Biochemist: The target is a HicB family antitoxin from Lactobacillaceae: MKKKFQNVVDAYPVIISYDSNETEYPYFAHIVDLDSDTTGQSLEDVIKMARCAIGDEIIARQDEGLDVPKASRNVQADSKDDIVTYIDINVNKYRATIDNRTVKKTVTIPSYLNELGQEKGINFSEALTNTLREKLNI

The starting antibody Fv, numbered sequentially along each chain, is: VH: EVQLQESGPGLVKPSQSLSLTCTVTGYSGARSRMLNWLRQLPGNKLEWMGYILGLDTHLYNPSLKRRISITRDTSKNQFFLQLNSVTTEDTATYYCARGITNNYGRILYWGQGTSVTVSS VL: DIQMTQTTSSLSASLGDRVTISCRASQDIDNYLNWYQQKPDGTVKLLIYYASNLESGVPSRFSGSGSGTDYSLTISNLDQDDIATYFCQQSKRRRLTFGGGTKLEIK

Structural biologist: All structures and outcomes here are computed predictions, and real binding may differ.

Biochemist: What does heavy-chain G105Y do? This CDR-H3 glycine has no stable target contact.

Structural biologist: It is predicted to boost binding greatly and is carried forward. Tyr105 makes no stable contact either, but the backbone of heavy-chain Tyr104 now hydrogen-bonds to target Asp78, and light-chain Arg94 rests against target Asp19. Replacing a flexible glycine may steady the loop.

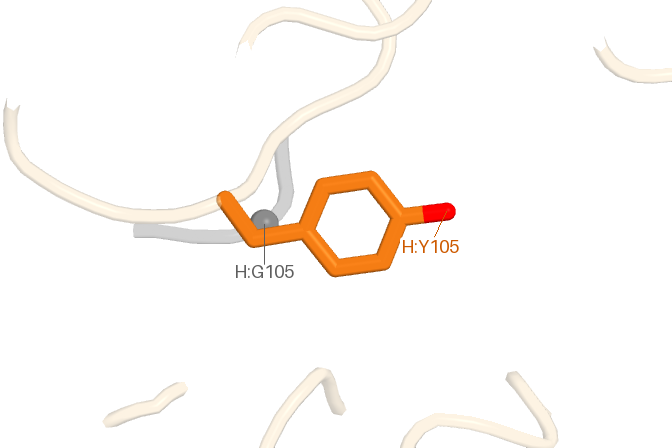
Heavy-chain G105Y, with old side chains gray, new ones orange and target residues blue throughout the close-ups, though none is near enough to draw here. Each close-up shows one of several predicted models, with close polar atoms joined by dashes; only those that persist from model to model count as bonds in the text.

Biochemist: And heavy-chain S32H, in CDR-H1? The serine touches target Ser36 and hydrogen-bonds to Glu57 and the Asp37 backbone.

Structural biologist: It scores level with the best design so far and is dropped. Histidine keeps those contacts and also reaches target Ala53 and Asp56, to no evident benefit.

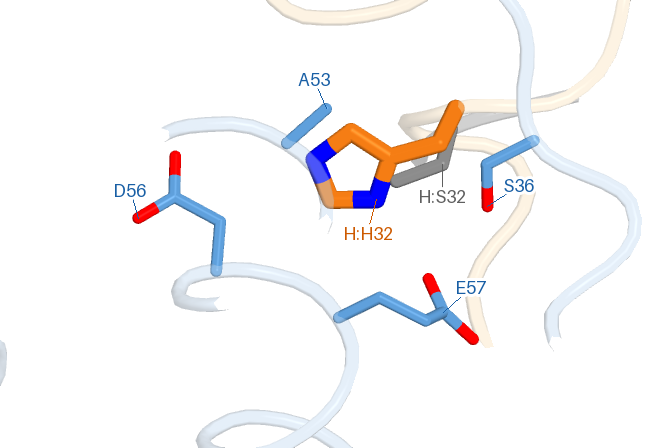
Heavy-chain S32H with target Ser36, Ala53, Asp56 and Glu57.

Biochemist: What about heavy-chain T101S+N102E, in CDR-H3? Thr101 lies against target Phe28, His30 and Asp37, hydrogen-bonding to the latter two, while Asn102 touches His30.

Structural biologist: The modelled interface deteriorates. Serine keeps the hydrogen bonds but loses packing on Asp37, glutamate only grazes His30, and light-chain Arg95 loses its salt bridge to target Glu22. Either the missing methyl or added negative charge near an acidic surface could be responsible.

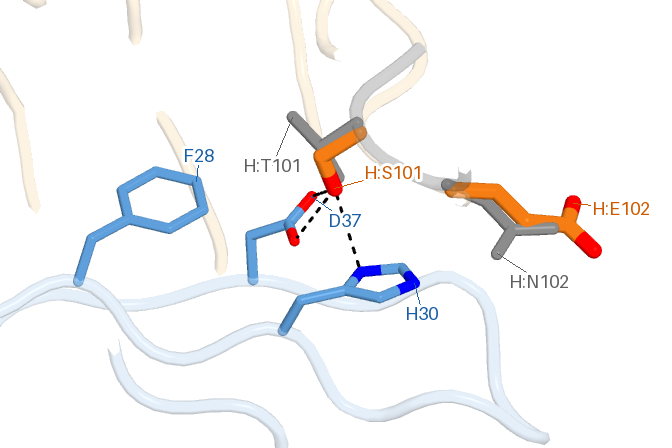
Heavy-chain T101S+N102E with target Phe28, His30 and Asp37.

Biochemist: Heavy-chain Gly29, in CDR-H1, has no lasting contact. How does G29P fare?

Structural biologist: Predicted affinity is essentially unchanged, so glycine stays. Proline merely brushes target Glu64.

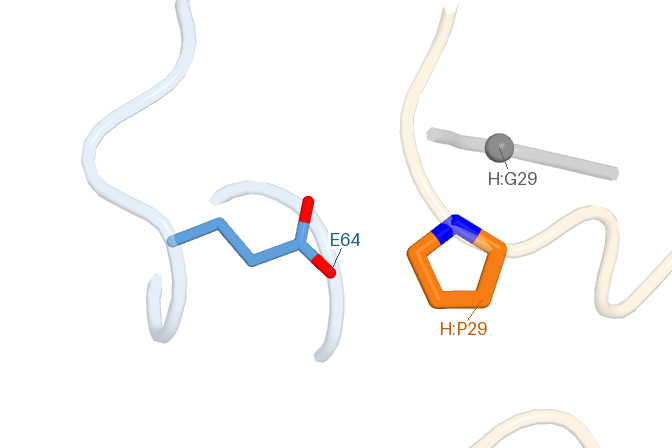
Heavy-chain G29P near target Glu64, with the old binder laid onto the new pose.

Biochemist: Take heavy-chain S32G+N102Q, replacing the serine against target Ser36 and the asparagine against His30.

Structural biologist: That is a predicted gain, and both edits are kept. Gly32 loses the Ser36 contact but bonds to target Asp37 and Glu57 through its backbone, and heavy-chain Arg31 adds a backbone bond to Glu57. Gln102 hydrogen-bonds to His30 and reaches target Val32. A longer, neutral amide plausibly suits that spot, though neither edit is isolated.

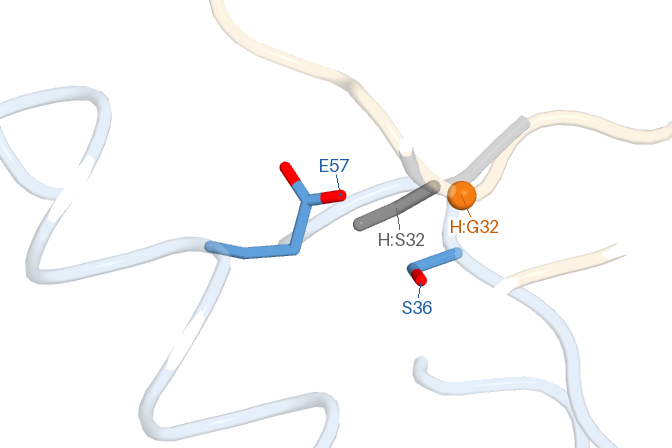
Heavy-chain S32G with target Ser36 and Glu57.

Biochemist: And heavy-chain G29F+T57Q? Gly29 now skims the target helix around Arg61, and Thr57, in CDR-H2, hydrogen-bonds to target Thr38.

Structural biologist: Expected affinity hardly moves, and neither is kept. Phe29 finds no stable partner. Gln57 retains the Thr38 bond and extends to the target's Thr39 backbone. Heavy-chain Arg33 pairs with target Glu57 but also approaches the like-charged Arg61, so gains and costs may cancel.

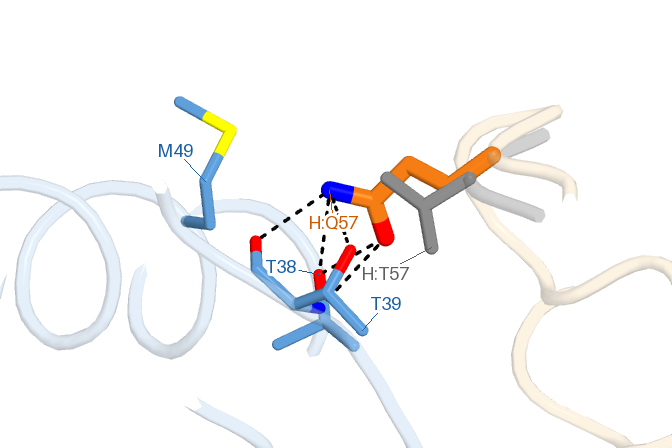
Heavy-chain T57Q with target Thr38, Thr39 and Met49.

Biochemist: What of heavy-chain M34R+L53I? Both old residues touch target Phe28, and Leu53, in CDR-H2, also covers Asp37 and Thr38.

Structural biologist: The mutant scores far below the best design so far. No reliable pose emerges, so contacts cannot explain it. Altering two neighbors of Phe28 at once may be too disruptive.

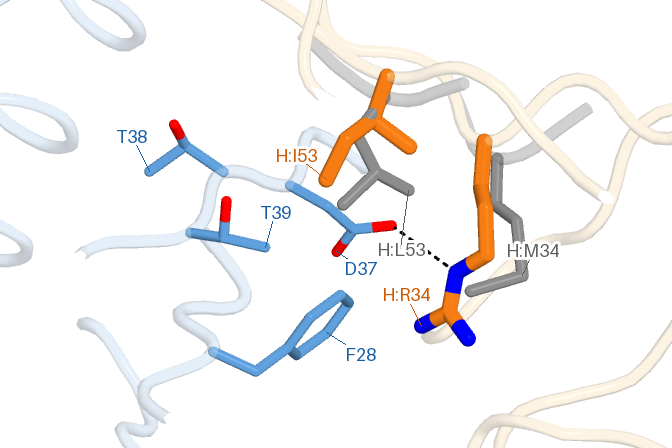
Heavy-chain M34R+L53I with target Phe28, Asp37, Thr38 and Thr39.

Biochemist: Suppose the pair is heavy-chain G29F+L53I, changing the glycine by the helix and that same leucine?

Structural biologist: It is expected to reduce affinity. Phe29 again lacks a partner. Isoleucine touches the same target residues as leucine, but heavy-chain Thr57 loses its bond to target Thr38.

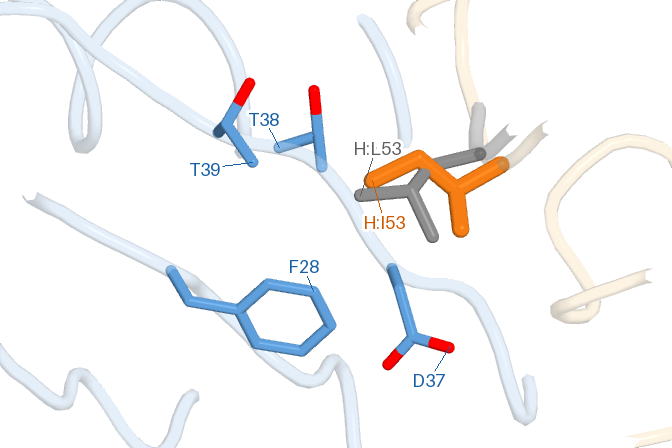
Heavy-chain L53I, from G29F+L53I, with target Phe28, Asp37, Thr38 and Thr39.

Biochemist: And heavy-chain L53I alone, over target Phe28, Asp37 and Thr38?

Structural biologist: Also a predicted loss, so this edit is costly by itself. Its partners remain, yet the Thr57 bond vanishes again, and heavy-chain Arg31 trades its backbone bond to target Glu57 for a salt bridge. Isoleucine branches closer to the backbone, which may shift the loop.

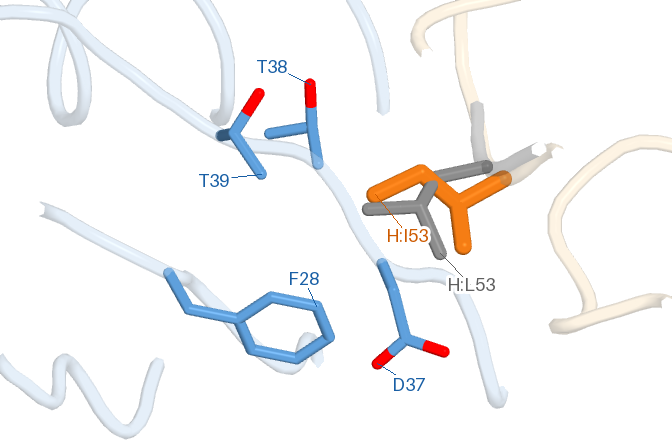
Heavy-chain L53I alone with target Phe28, Asp37, Thr38 and Thr39.

Biochemist: How about heavy-chain G32T+L53K? Gly32 bonds to target Asp37 and Glu57, and Leu53 sits on Phe28, Asp37 and Thr38.

Structural biologist: The modelled interface deteriorates sharply, leaving no trustworthy pose. Lysine may bury a charge where leucine fits, or branched threonine may crowd the backbone bonds.

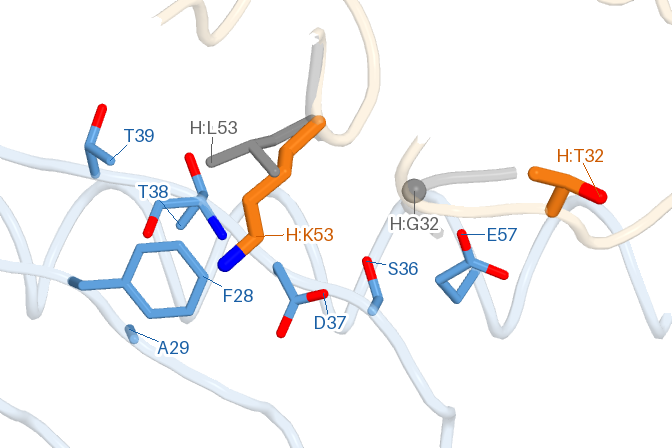
Heavy-chain G32T+L53K laid onto the earlier pose, with target residues including Phe28, Asp37 and Glu57.

Biochemist: What happens with heavy-chain R33Y+L53Y? Arg33 forms a salt bridge with target Asp35, and Leu53 covers the same Phe28 patch.

Structural biologist: A large predicted loss, again without a dependable pose. Tyrosine cannot replace the salt bridge and may be too bulky at 53, but the effects cannot be separated.

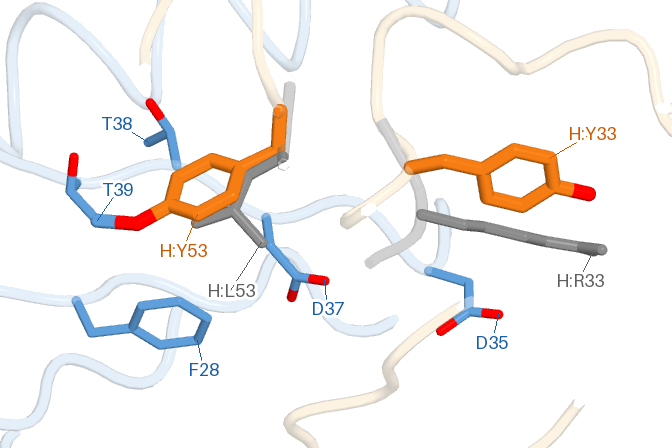
Heavy-chain R33Y+L53Y with target Phe28, Asp35, Asp37, Thr38 and Thr39.

Biochemist: Consider heavy-chain M34R+T57Q, where methionine touches target Phe28 and threonine bonds to Thr38.

Structural biologist: It scores about even and is not kept. Arg34 stays against Phe28 and pairs with target Asp37, and Gln57 bonds to Thr38 and Thr39. However, heavy-chain Thr101 loses its Phe28 contact and its bond to target His30, perhaps offsetting this. Arginine thus seems tolerable at 34 with Leu53 present.

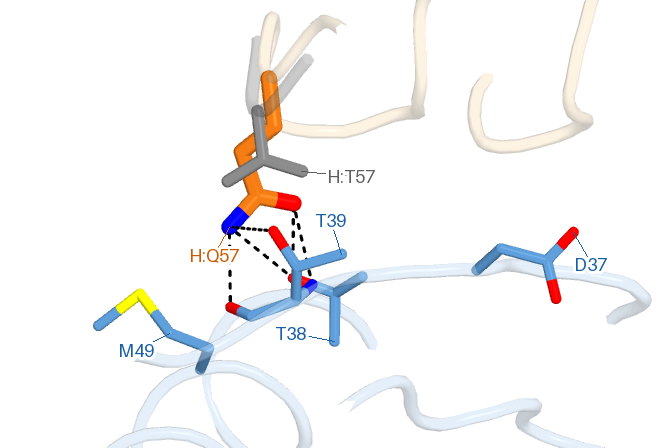
Heavy-chain T57Q, from M34R+T57Q, with target Asp37, Thr38, Thr39 and Met49.

Biochemist: And heavy-chain G54A+T57Q? Gly54, in CDR-H2, bonds through its backbone to target Asp37 and Thr38, and Thr57 bonds to Thr38.

Structural biologist: This is expected to enhance affinity, and both are carried forward. Ala54 keeps only the Asp37 bond, while Gln57 spans Thr38 and Thr39. Light-chain Arg94 lets go of target Asp19. Since earlier T57Q mutants were neutral, alanine may help by stiffening the loop, but neither edit appears alone.

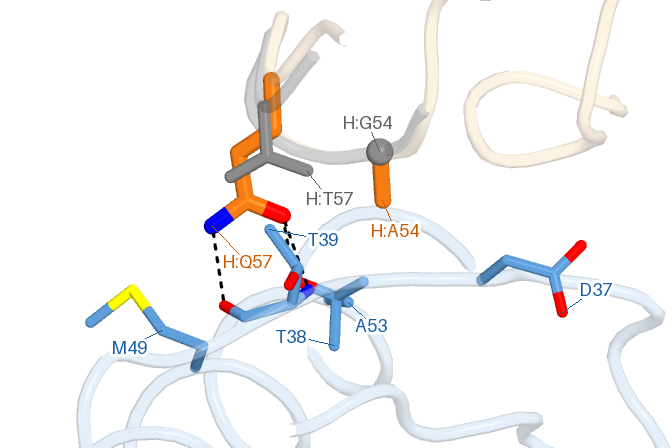
Heavy-chain G54A+T57Q with target Asp37, Thr38, Thr39, Met49 and Ala53.

Biochemist: What about heavy-chain L55P+T101V? Leu55 rests on target Met49, Cys52 and Ala53, while Thr101 touches Phe28 and hydrogen-bonds to His30 and Asp37.

Structural biologist: It is predicted to diminish binding. Proline reaches only Met49, and valine keeps its packing but has no hydroxyl for the two bonds. Heavy-chain Gln57 also loses target Thr38. Both edits probably contribute.

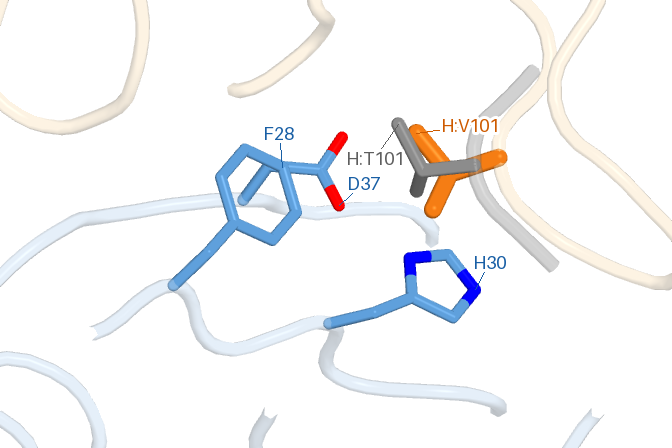
Heavy-chain T101V with target Phe28, His30 and Asp37.

Biochemist: Which design is best overall?

Structural biologist: The one with heavy-chain S32G+G54A+T57Q+N102Q+G105Y, which scores far above the start: VH: EVQLQESGPGLVKPSQSLSLTCTVTGYSGARGRMLNWLRQLPGNKLEWMGYILALDQHLYNPSLKRRISITRDTSKNQFFLQLNSVTTEDTATYYCARGITQNYYRILYWGQGTSVTVSS VL: DIQMTQTTSSLSASLGDRVTISCRASQDIDNYLNWYQQKPDGTVKLLIYYASNLESGVPSRFSGSGSGTDYSLTISNLDQDDIATYFCQQSKRRRLTFGGGTKLEIK

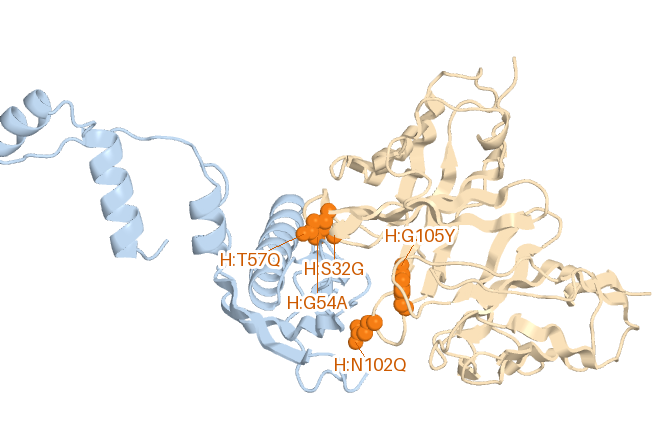
The final complex, with the target pale blue, the binder pale orange and changed side chains as orange spheres.

Biochemist: So what does this target want from a binder?

Structural biologist: The predictions favor heavy-chain backbone bonds to target Asp37 from small residues at 32 and 54, with leucine at 53 over target Phe28 and at 55 against the Met49 helix. Heavy-chain Thr101 offers both packing and a hydroxyl, glutamines at 57 and 102 reach target Thr39 and His30, and Tyr105 seems to support CDR-H3 indirectly. Arginines meet the acidic patches: heavy-chain Arg33 and Arg98 at target Asp35, and light-chain Arg95 at Glu22.

Above all, avoid replacing heavy-chain Leu53, since every mutant that does so is a predicted loss. On weaker evidence from paired edits, avoid changing heavy-chain Arg33, Leu55 or Thr101, or putting an acid at 102. Extra contacts alone do not ensure a predicted gain.